# Reading the interface of a minibinder against Paenibacillus HPr

The target was the phosphocarrier protein HPr from Paenibacillus.

Target sequence: MRVHDITVPKHLNSLDLQELSRHASKFSSNVTIRYDQENSHQVEVDVKSLLGMLLMPIEEGTHITIVTKGSDEKEAIDSICDFFIN

Starting binder: SRKEKIKKLLNALARIAEENGFKVEWEDEATLLVKFPNGFLIIKAEPDKEKEKKDPDRFKIILYKEIEGEEELLQLPKVQELLKKFLKKIQ

Computed backbone of the complex, before any changes:
Amino acid sequence: MRVHDITVPKHLNSLDLQELSRHASKFSSNVTIRYDQENSHQVEVDVKSLLGMLLMPIEEGTHITIVTKGSDEKEAIDSICDFFIN
Amino acid sequence: SRKEKIKKLLNALARIAEENGFKVEWEDEATLLVKFPNGFLIIKAEPDKEKEKKDPDRFKIILYKEIEGEEELLQLPKVQELLKKFLKKIQ
């Protein structure tokens, strides 16, 4: 299992989220993103679910945790993190 | 309480879905299934075990799918409107 925390560098629109979800779907590993609101609830989304990703309120400056688990988990987490950075 | 907060949120999502022409099913009191032509969007609420000691009312929402053809669904205006209303409620 790989875990990586990032701060979202900019807002992702629906096209960005579609690309991310499609990109994540190339990996056999499970890919989830966790977003934690301090005074409310945590949202956890299967990144391969585009509809789920569109319901995650990720904005610039949001702290998120990326979790990958599976045979290609290292490649998956590196690739997903690079998507956010680049 | 956590159960009351979860019920309030999920019932609001269920009402939004029904008002926008989508059928819903409940797997249990904390799991809402929103029916789409090719499957379900699943909205599940659980205790936030990592934060439970500090805030026992805190919960997490897990979003996942049993749907094919999500990109085609997003072209439908009623799906776009549903997601917009859901996002406002979950935030």
């Amino acid at each position: 299992m790989r875990v990586h925390d990032i701060t979202v560098p900019k807002h992702l629109n629906s096209l960005d989220l579609q690309e991310l979800s499609r990109h994540a779907s190339k990996f056999s590993s499970n890919v989830t993103i966790r977003y934690d609101q301090e005074n409310s609830h945590q949202v956890e989304v299967d990144v391969k679910s585009l509809l789920g990703m569109l319901l995650m309120p990720i904005e610039e400056g949001t702290h998120i945790t990326i979790v990958t688990k599976g045979s290609d988990e290292k490649e998956a987490i590196d690739s997903i993190c690079d998507f956010f950075i680049n | 309480s956590r159960k009351e907060k979860i019920k309030k949120l999920l019932n609001a999502l269920a009402r939004i879905a029904e008002e926008n022409g989508f059928k819903v099913e409940w797997e249990d009191e904390a799991t809402l299934l929103v029916k789409f032509p090719n499957g379900f969007l699943i909205i599940k609420a659980e205790p936030d075990k990592e934060k439970e000691k500090k805030d026992p009312d805190r919960f997490k929402i897990i979003l996942y799918k049993e749907i094919e053809g999500e990109e085609e669904l997003l072209q439908l205006p009623k799906v776009q409107e549903l997601l917009k209303k859901f996002l406002k409620k979950i935030q």

All structures and binding effects here were computed rather than measured, so any of them could be mistaken.

## The helices facing target L50 to P57

Owing to L74I/L87K in the binder, the complex was predicted to strengthen, and this first step set a new baseline, the design on which subsequent changes were made. I74 still lay against target L50 and L54 but traded L51 for Q18. K87 kept the leucine's contacts with target L55 and P57, as lysine's long hydrocarbon stem allows. Neither change could be credited separately.

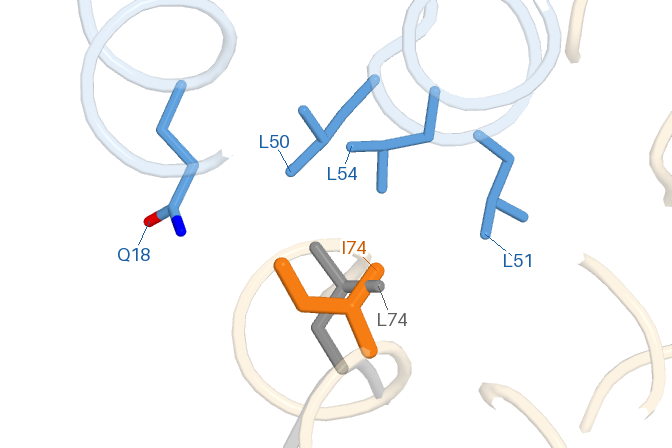
L74I beside target Q18, L50, L51 and L54, with the old side chain gray, the new one orange and target residues blue. Each close-up shows one of several predicted models, with close polar atoms joined by dashes; the text goes by what most predictions agree on, which may be fewer bonds.

With I74A in place, predicted binding stayed level, and the baseline kept I74. Alanine gave up target Q18 and only grazed L50, L51 and L54. Losing that packing at no apparent cost suggested that position 74 did not need bulk.

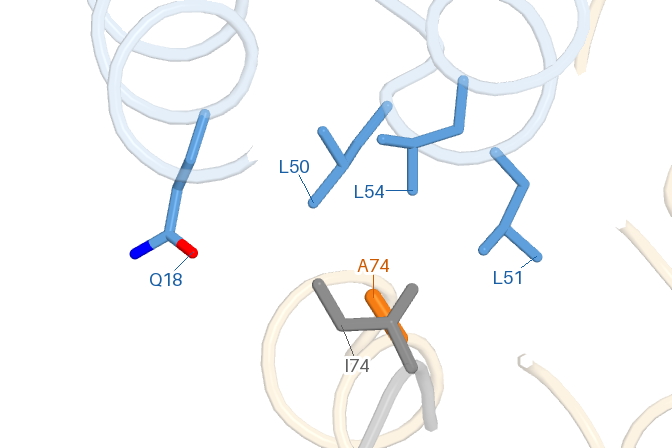
I74A with target Q18, L50, L51 and L54.

## The paired strand and the patch around target D36

The L63M/I67N variant was predicted to associate far less readily than the baseline and was dropped. Binder L63 had paired its backbone with target E44 and D46 while its side chain nestled among V43, V45, G52 and L55. Binder I67 had only brushed target L51. The variant could not be placed reliably, leaving no new contacts to interpret. A disturbed fit at 63 was plausible, but the polar asparagine could also have contributed.

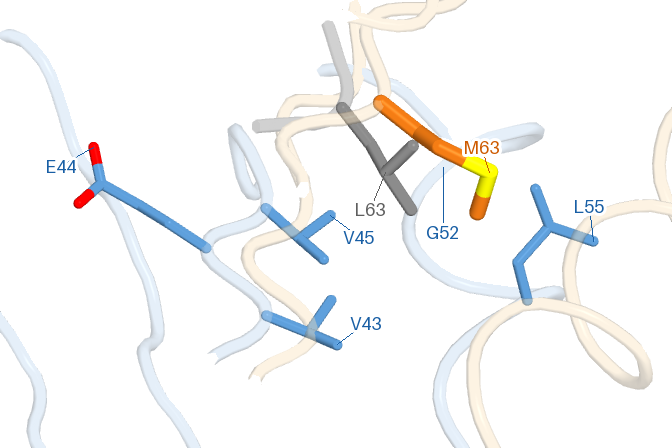
L63M laid onto the earlier design's pose, with target V43, E44, V45, G52 and L55.

In the next step, K51P was predicted to leave binding unchanged and was not kept. Binder K51 had formed a salt bridge with target D36, whereas proline made no lasting contact. Binder D48 also ceased to sit near the like-charged target D36, which might have offset the loss.

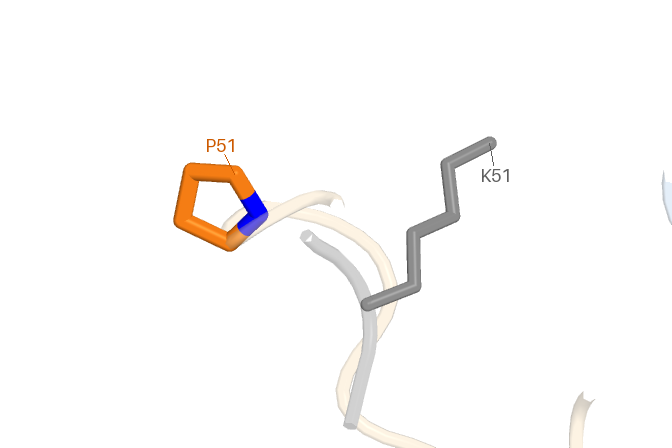
K51P, with the old binder laid onto the new pose and no target residue close enough to draw.

Given K51N, modelled binding stayed level and the baseline stood. Asparagine also lost the bridge to target D36, this time without the charge relief at binder D48. The simpler reading was that this bridge was worth little, as is common for surface ion pairs competing with water.

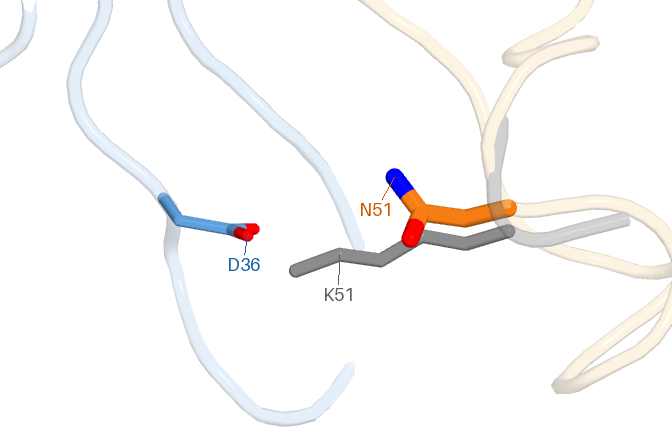
K51N near target D36.

For K51H/V79M, the computed verdict was an impaired binder, and neither change was kept. H51 hardly reached target D36, while M79 pressed against target L51, which valine had only skimmed. Since the bridge from 51 had already looked dispensable, suspicion fell on the longer methionine, although histidine was never tested alone.

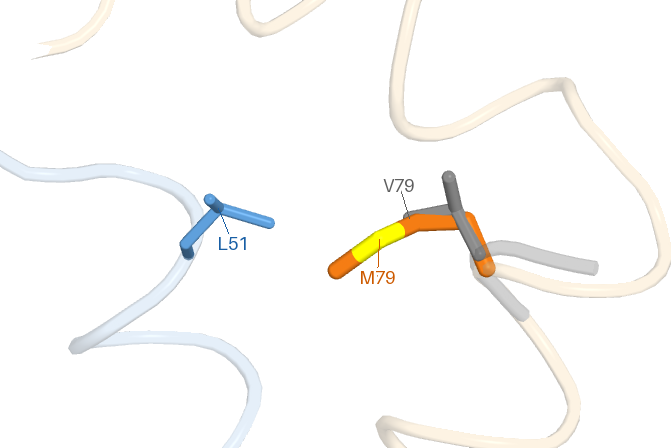
V79M next to target L51.

## The C-terminus and neighboring helices

Owing to I74A/Q91N, the modelled complex strengthened, and both changes entered the baseline. A74 again made only glancing contacts, and since I74A alone had been neutral on the same background, the gain pointed to Q91N. Glutamine had simply rested on target P57. Asparagine kept that contact and hydrogen bonded to target Y35 and the L55 backbone, while its own backbone bonded to target Q37. Binder K87 also gained a bond to the backbone of target M56. A side chain shorter by one methylene apparently put the amide where these partners could reach it.

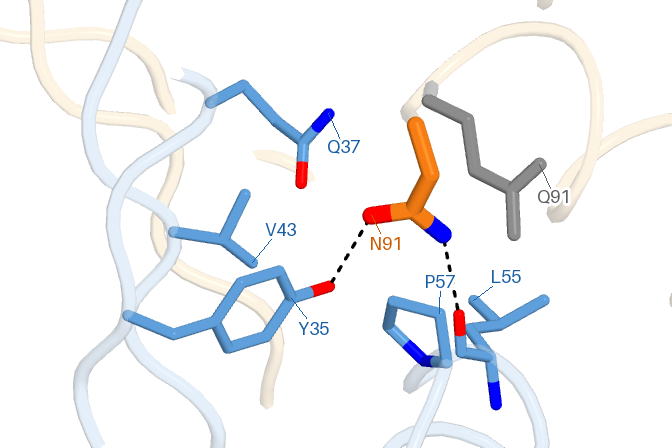
Q91N among target Y35, Q37, V43, L55 and P57.

With E71W/N91Y in place, predicted binding fell, and the pair was discarded. W71 still touched target Q18 and L50 but lost glutamate's salt bridge to R22. Y91 added packing against target V43 and L55 and retained the bonds to Q37 and L55, yet lost the hydrogen bond to Y35. Extra aromatic surface seemingly did not repay the missing polar interactions, though the cost could not be divided between the sites.

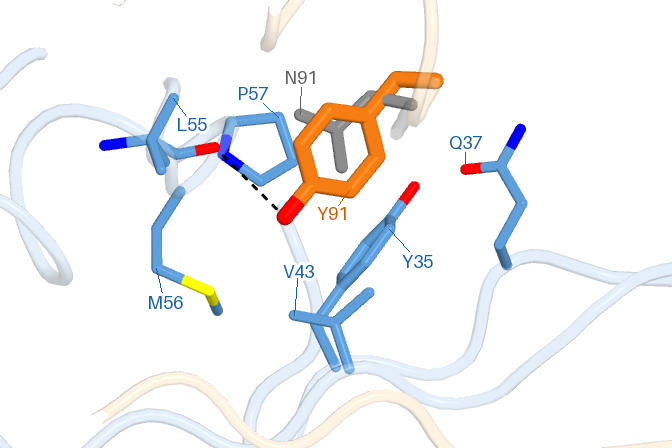
N91Y with target Y35, Q37, V43, L55, M56 and P57.

The I62V/L83E variant was expected to associate less readily than the baseline and was set aside. V62, like isoleucine, made only marginal contact with target E44. E83 occupied leucine's place against target L54 and L55, putting a carboxylate on a greasy surface. Stripping water from that charge was the likelier penalty, and a new hydrogen bond from binder E71 to target Q18 did not rescue the pair.

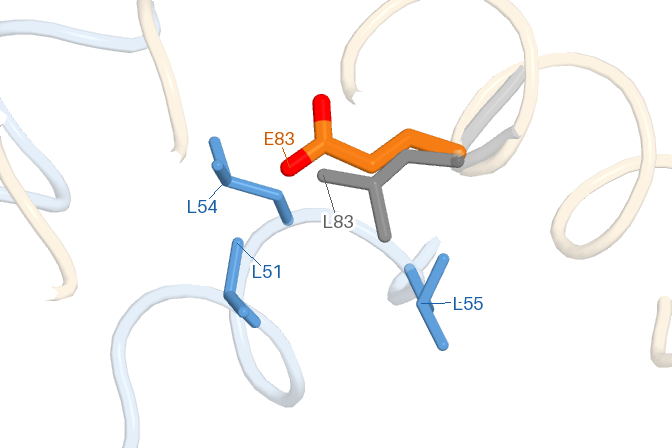
L83E facing target L51, L54 and L55.

## The strand edge and its flanking charges

In the calculations, Y64T was predicted to strengthen binding, and it joined the baseline. Tyrosine had made little contact with target D46 and S49, whereas threonine sat against D46 and hydrogen bonded to it. Binder I62 also settled against target E44, although binder K65 lost its bond to the target K48 backbone. Threonine favors strands and holds its hydroxyl close to the backbone, which probably suited such a nearby partner.

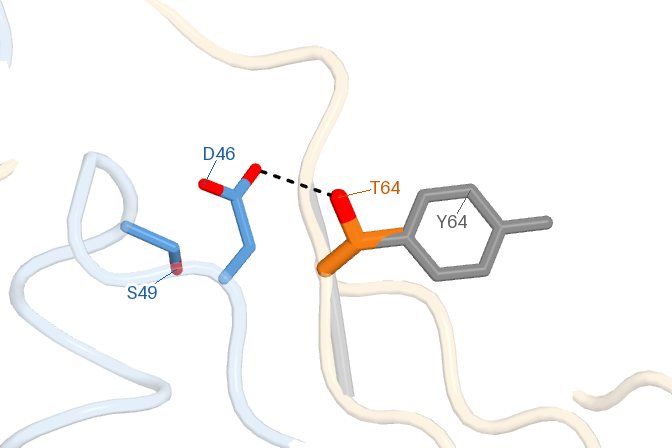
Y64T beside target D46 and S49.

Given R58K/E71Y, computed binding dropped, so the baseline was retained. Although still positive, K58 lost arginine's salt bridge to target D36 and its contact with H41, bonding instead to the S40 backbone. Y71 stayed against target Q18, R22 and L50, but a hydrogen bond to the R22 backbone replaced the salt bridge. Either lost charge pair could have accounted for the decline.

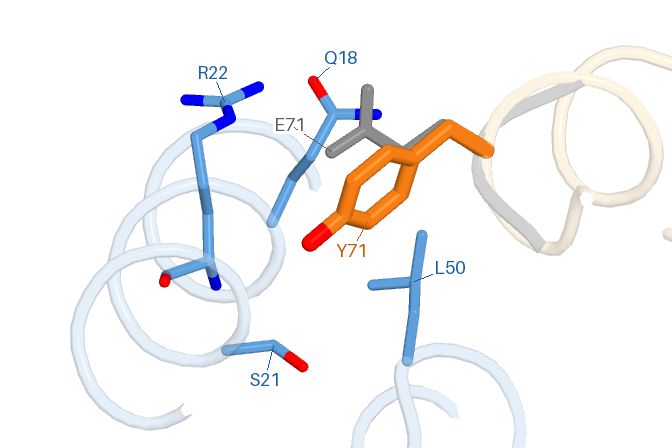
E71Y with target Q18, S21, R22 and L50.

For L41V/E71M, the predicted verdict was a severely impaired binder, which went no further. V41 made closer contact with target L51 than leucine had, but M71 lost target R22 and L50, keeping only Q18. The strand loosened too: binder K60 and I62 no longer lay against target E44, and binder T64 lost its bond to target D46. That wider disturbance may explain the size of the drop.

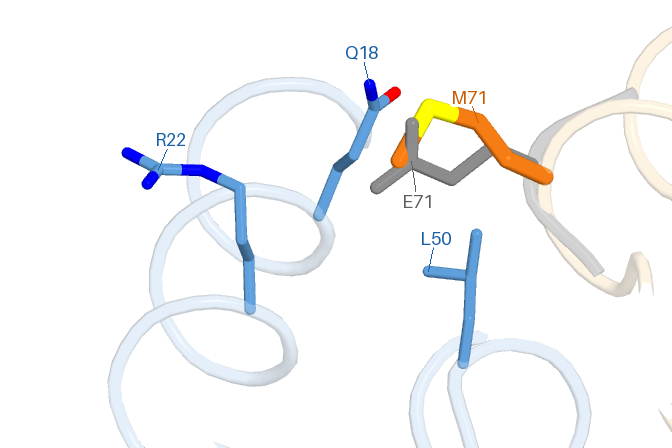
E71M near target Q18, R22 and L50.

Owing to L63A, the complex was predicted to weaken, and leucine stayed. Alanine preserved the backbone hydrogen bonds to target E44 and D46 but could not reach V43, V45 or L55. This step usefully separated strand pairing from side-chain burial: the pairing survived, so the loss most likely came from leaving the hydrophobic patch uncovered.

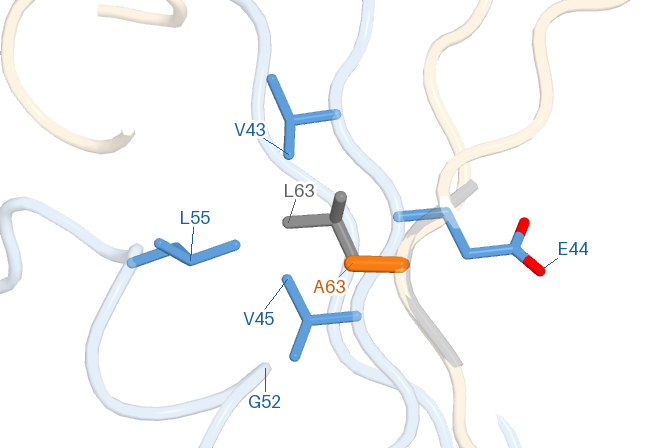
L63A with target V43, E44, V45, G52 and L55.

With F59Y in place, modelled binding stayed level, and the baseline kept phenylalanine. Both rings leaned on target H41, and both backbones paired with target Q42. The hydroxyl added a hydrogen bond to H41, perhaps worth no more than the bonds to water it replaced.

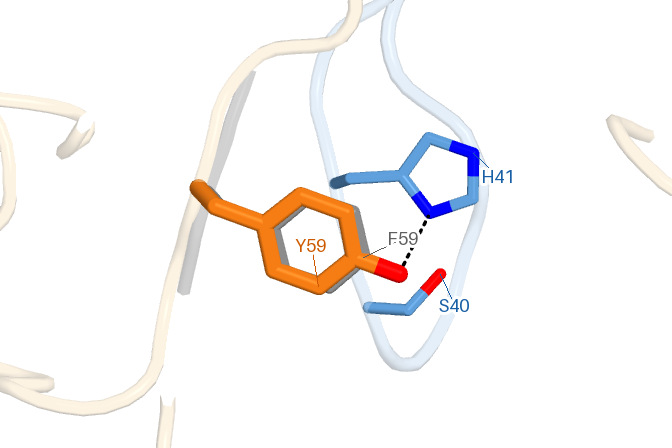
F59Y beside target S40 and H41.

The D48P variant was predicted to associate about as readily as the baseline and was not adopted. This binder loop residue had only grazed target Q42, and proline had no consistent partner. The salt bridge from binder K51 to target D36 disappeared as well, again without evident cost.

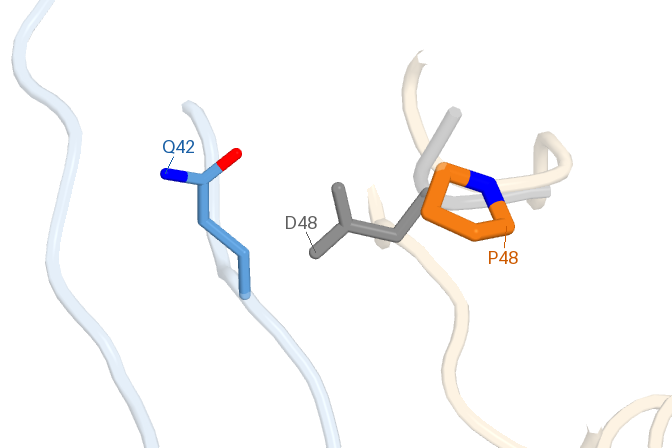
D48P near target Q42.

## Around the target's leucine patch

In the following step, A74L/N91Q was predicted to weaken binding greatly and was rejected. Both changes restored starting residues. L74 regained close contact with target L50, L51 and L54, but Q91 kept only P57, giving up the hydrogen bonds to Y35, Q37 and L55. Binder K87 also lost its bond to target M56, and binder L63 its contact with target V43. This supported the importance of N91, without excluding a cost from the bulkier residue at 74.

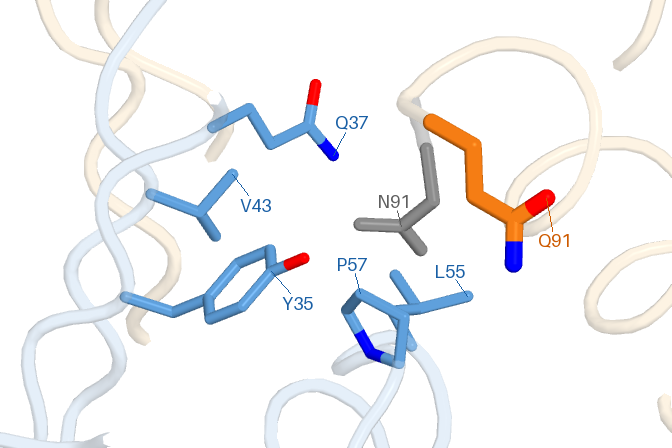
N91Q among target Y35, Q37, V43, L55 and P57.

Given I67L/F86L, predicted binding rose, and both changes were carried forward. L67 merely brushed target L51, as isoleucine had, while L86 made less contact with target L55 than phenylalanine did. The contacts did not explain this gain, and neither change was tested alone.

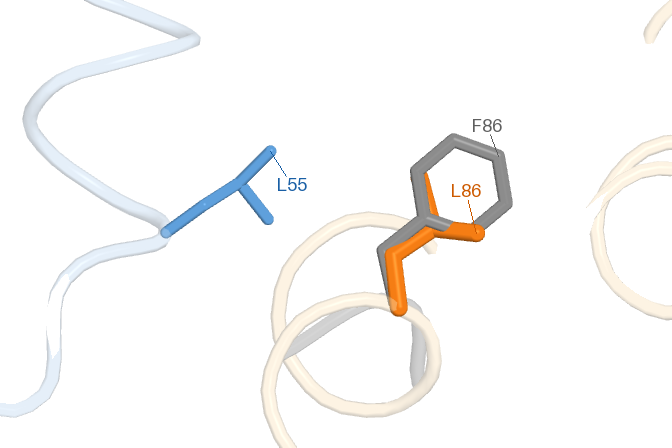
F86L next to target L55.

For I62N/A74W, the computed verdict was a much poorer binder, leaving the baseline as it was. N62 gained a hydrogen bond to target E44, and W74 spread over target S14, L50 and L54 and bonded to Q18. However, binder E50 lost a salt bridge to target R34, binder K60 lost packing against target E44, and binder E46 came near that same acidic residue. The new contacts may have come at the price of a worse fit elsewhere.

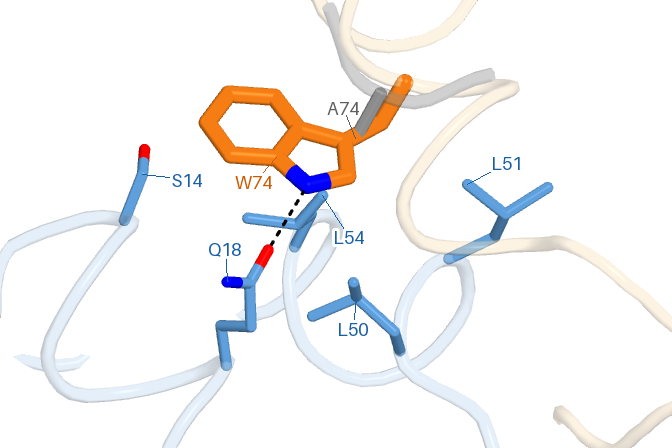
A74W with target S14, Q18, L50, L51 and L54.

Owing to R58V/E70K, the modelled complex weakened sharply, and neither change was retained. V58 lost arginine's hold on target D36 and H41 and scarcely reached S40. Binder E70 had hydrogen bonded to target S49 and the backbone of L50 and L51, at the start of a helix, where exposed NH groups welcome a carboxylate. Lysine cannot accept those bonds, and K70 instead bonded to the target K48 backbone while still touching L50. Both losses plausibly contributed.

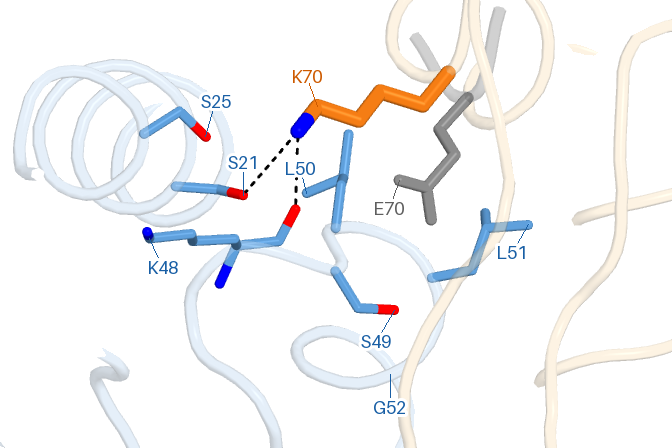
E70K with target K48, S49, L50, L51 and G52, plus S21 and S25.

## What this target wants from a binder

The best design came from the I67L/F86L step. It carried Y64T/I67L/L74A/F86L/L87K/Q91N relative to the start and was predicted to bind far better.

Its sequence: SRKEKIKKLLNALARIAEENGFKVEWEDEATLLVKFPNGFLIIKAEPDKEKEKKDPDRFKIILTKELEGEEELAQLPKVQELLKKLKKKIN

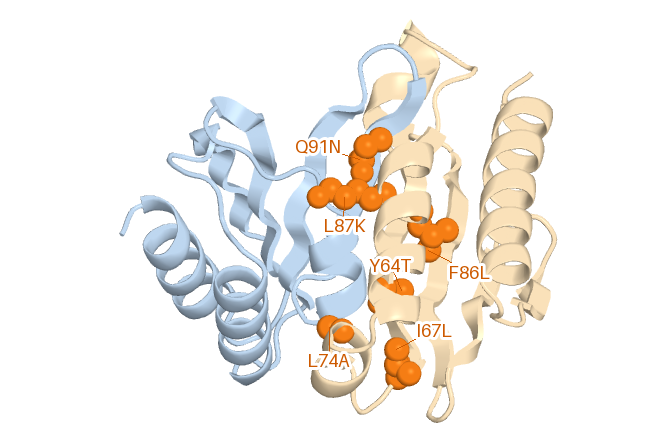
The whole final complex, with the target pale blue, the binder pale orange and side chains that differ from the start as orange spheres.

The predictions favored a binder strand whose residues 59, 61 and 63 paired with the backbone of target Q42, E44 and D46. On that strand, they preferred leucine at 63 to cover target V43, V45 and L55, and threonine at 64 to bond with target D46. At the binder's C-terminus, they favored asparagine at 91, bonded to target Y35, Q37 and L55. These side-chain preferences had the most direct support.

Paired changes suggested also keeping binder E70 at the helix start after target S49, binder E71 opposite target R22, and binder R58 opposite target D36. Binder position 83 appeared best left hydrophobic against the target's leucines. Alanine sufficed at binder position 74, while L67, L86 and K87 belonged to favorable pairs whose individual contributions stayed unresolved. Binder positions 48 and 51 tolerated change, and 59 accepted either phenylalanine or tyrosine.

The predictions argued against trimming binder L63, placing an acid at 83, or replacing the charged residues at 58, 70 and 71. Variants with large aromatics at 71, 74 or 91 also fared worse, even where they added contacts. Overall, the models favored short, well-placed polar groups around a snug hydrophobic center over added bulk.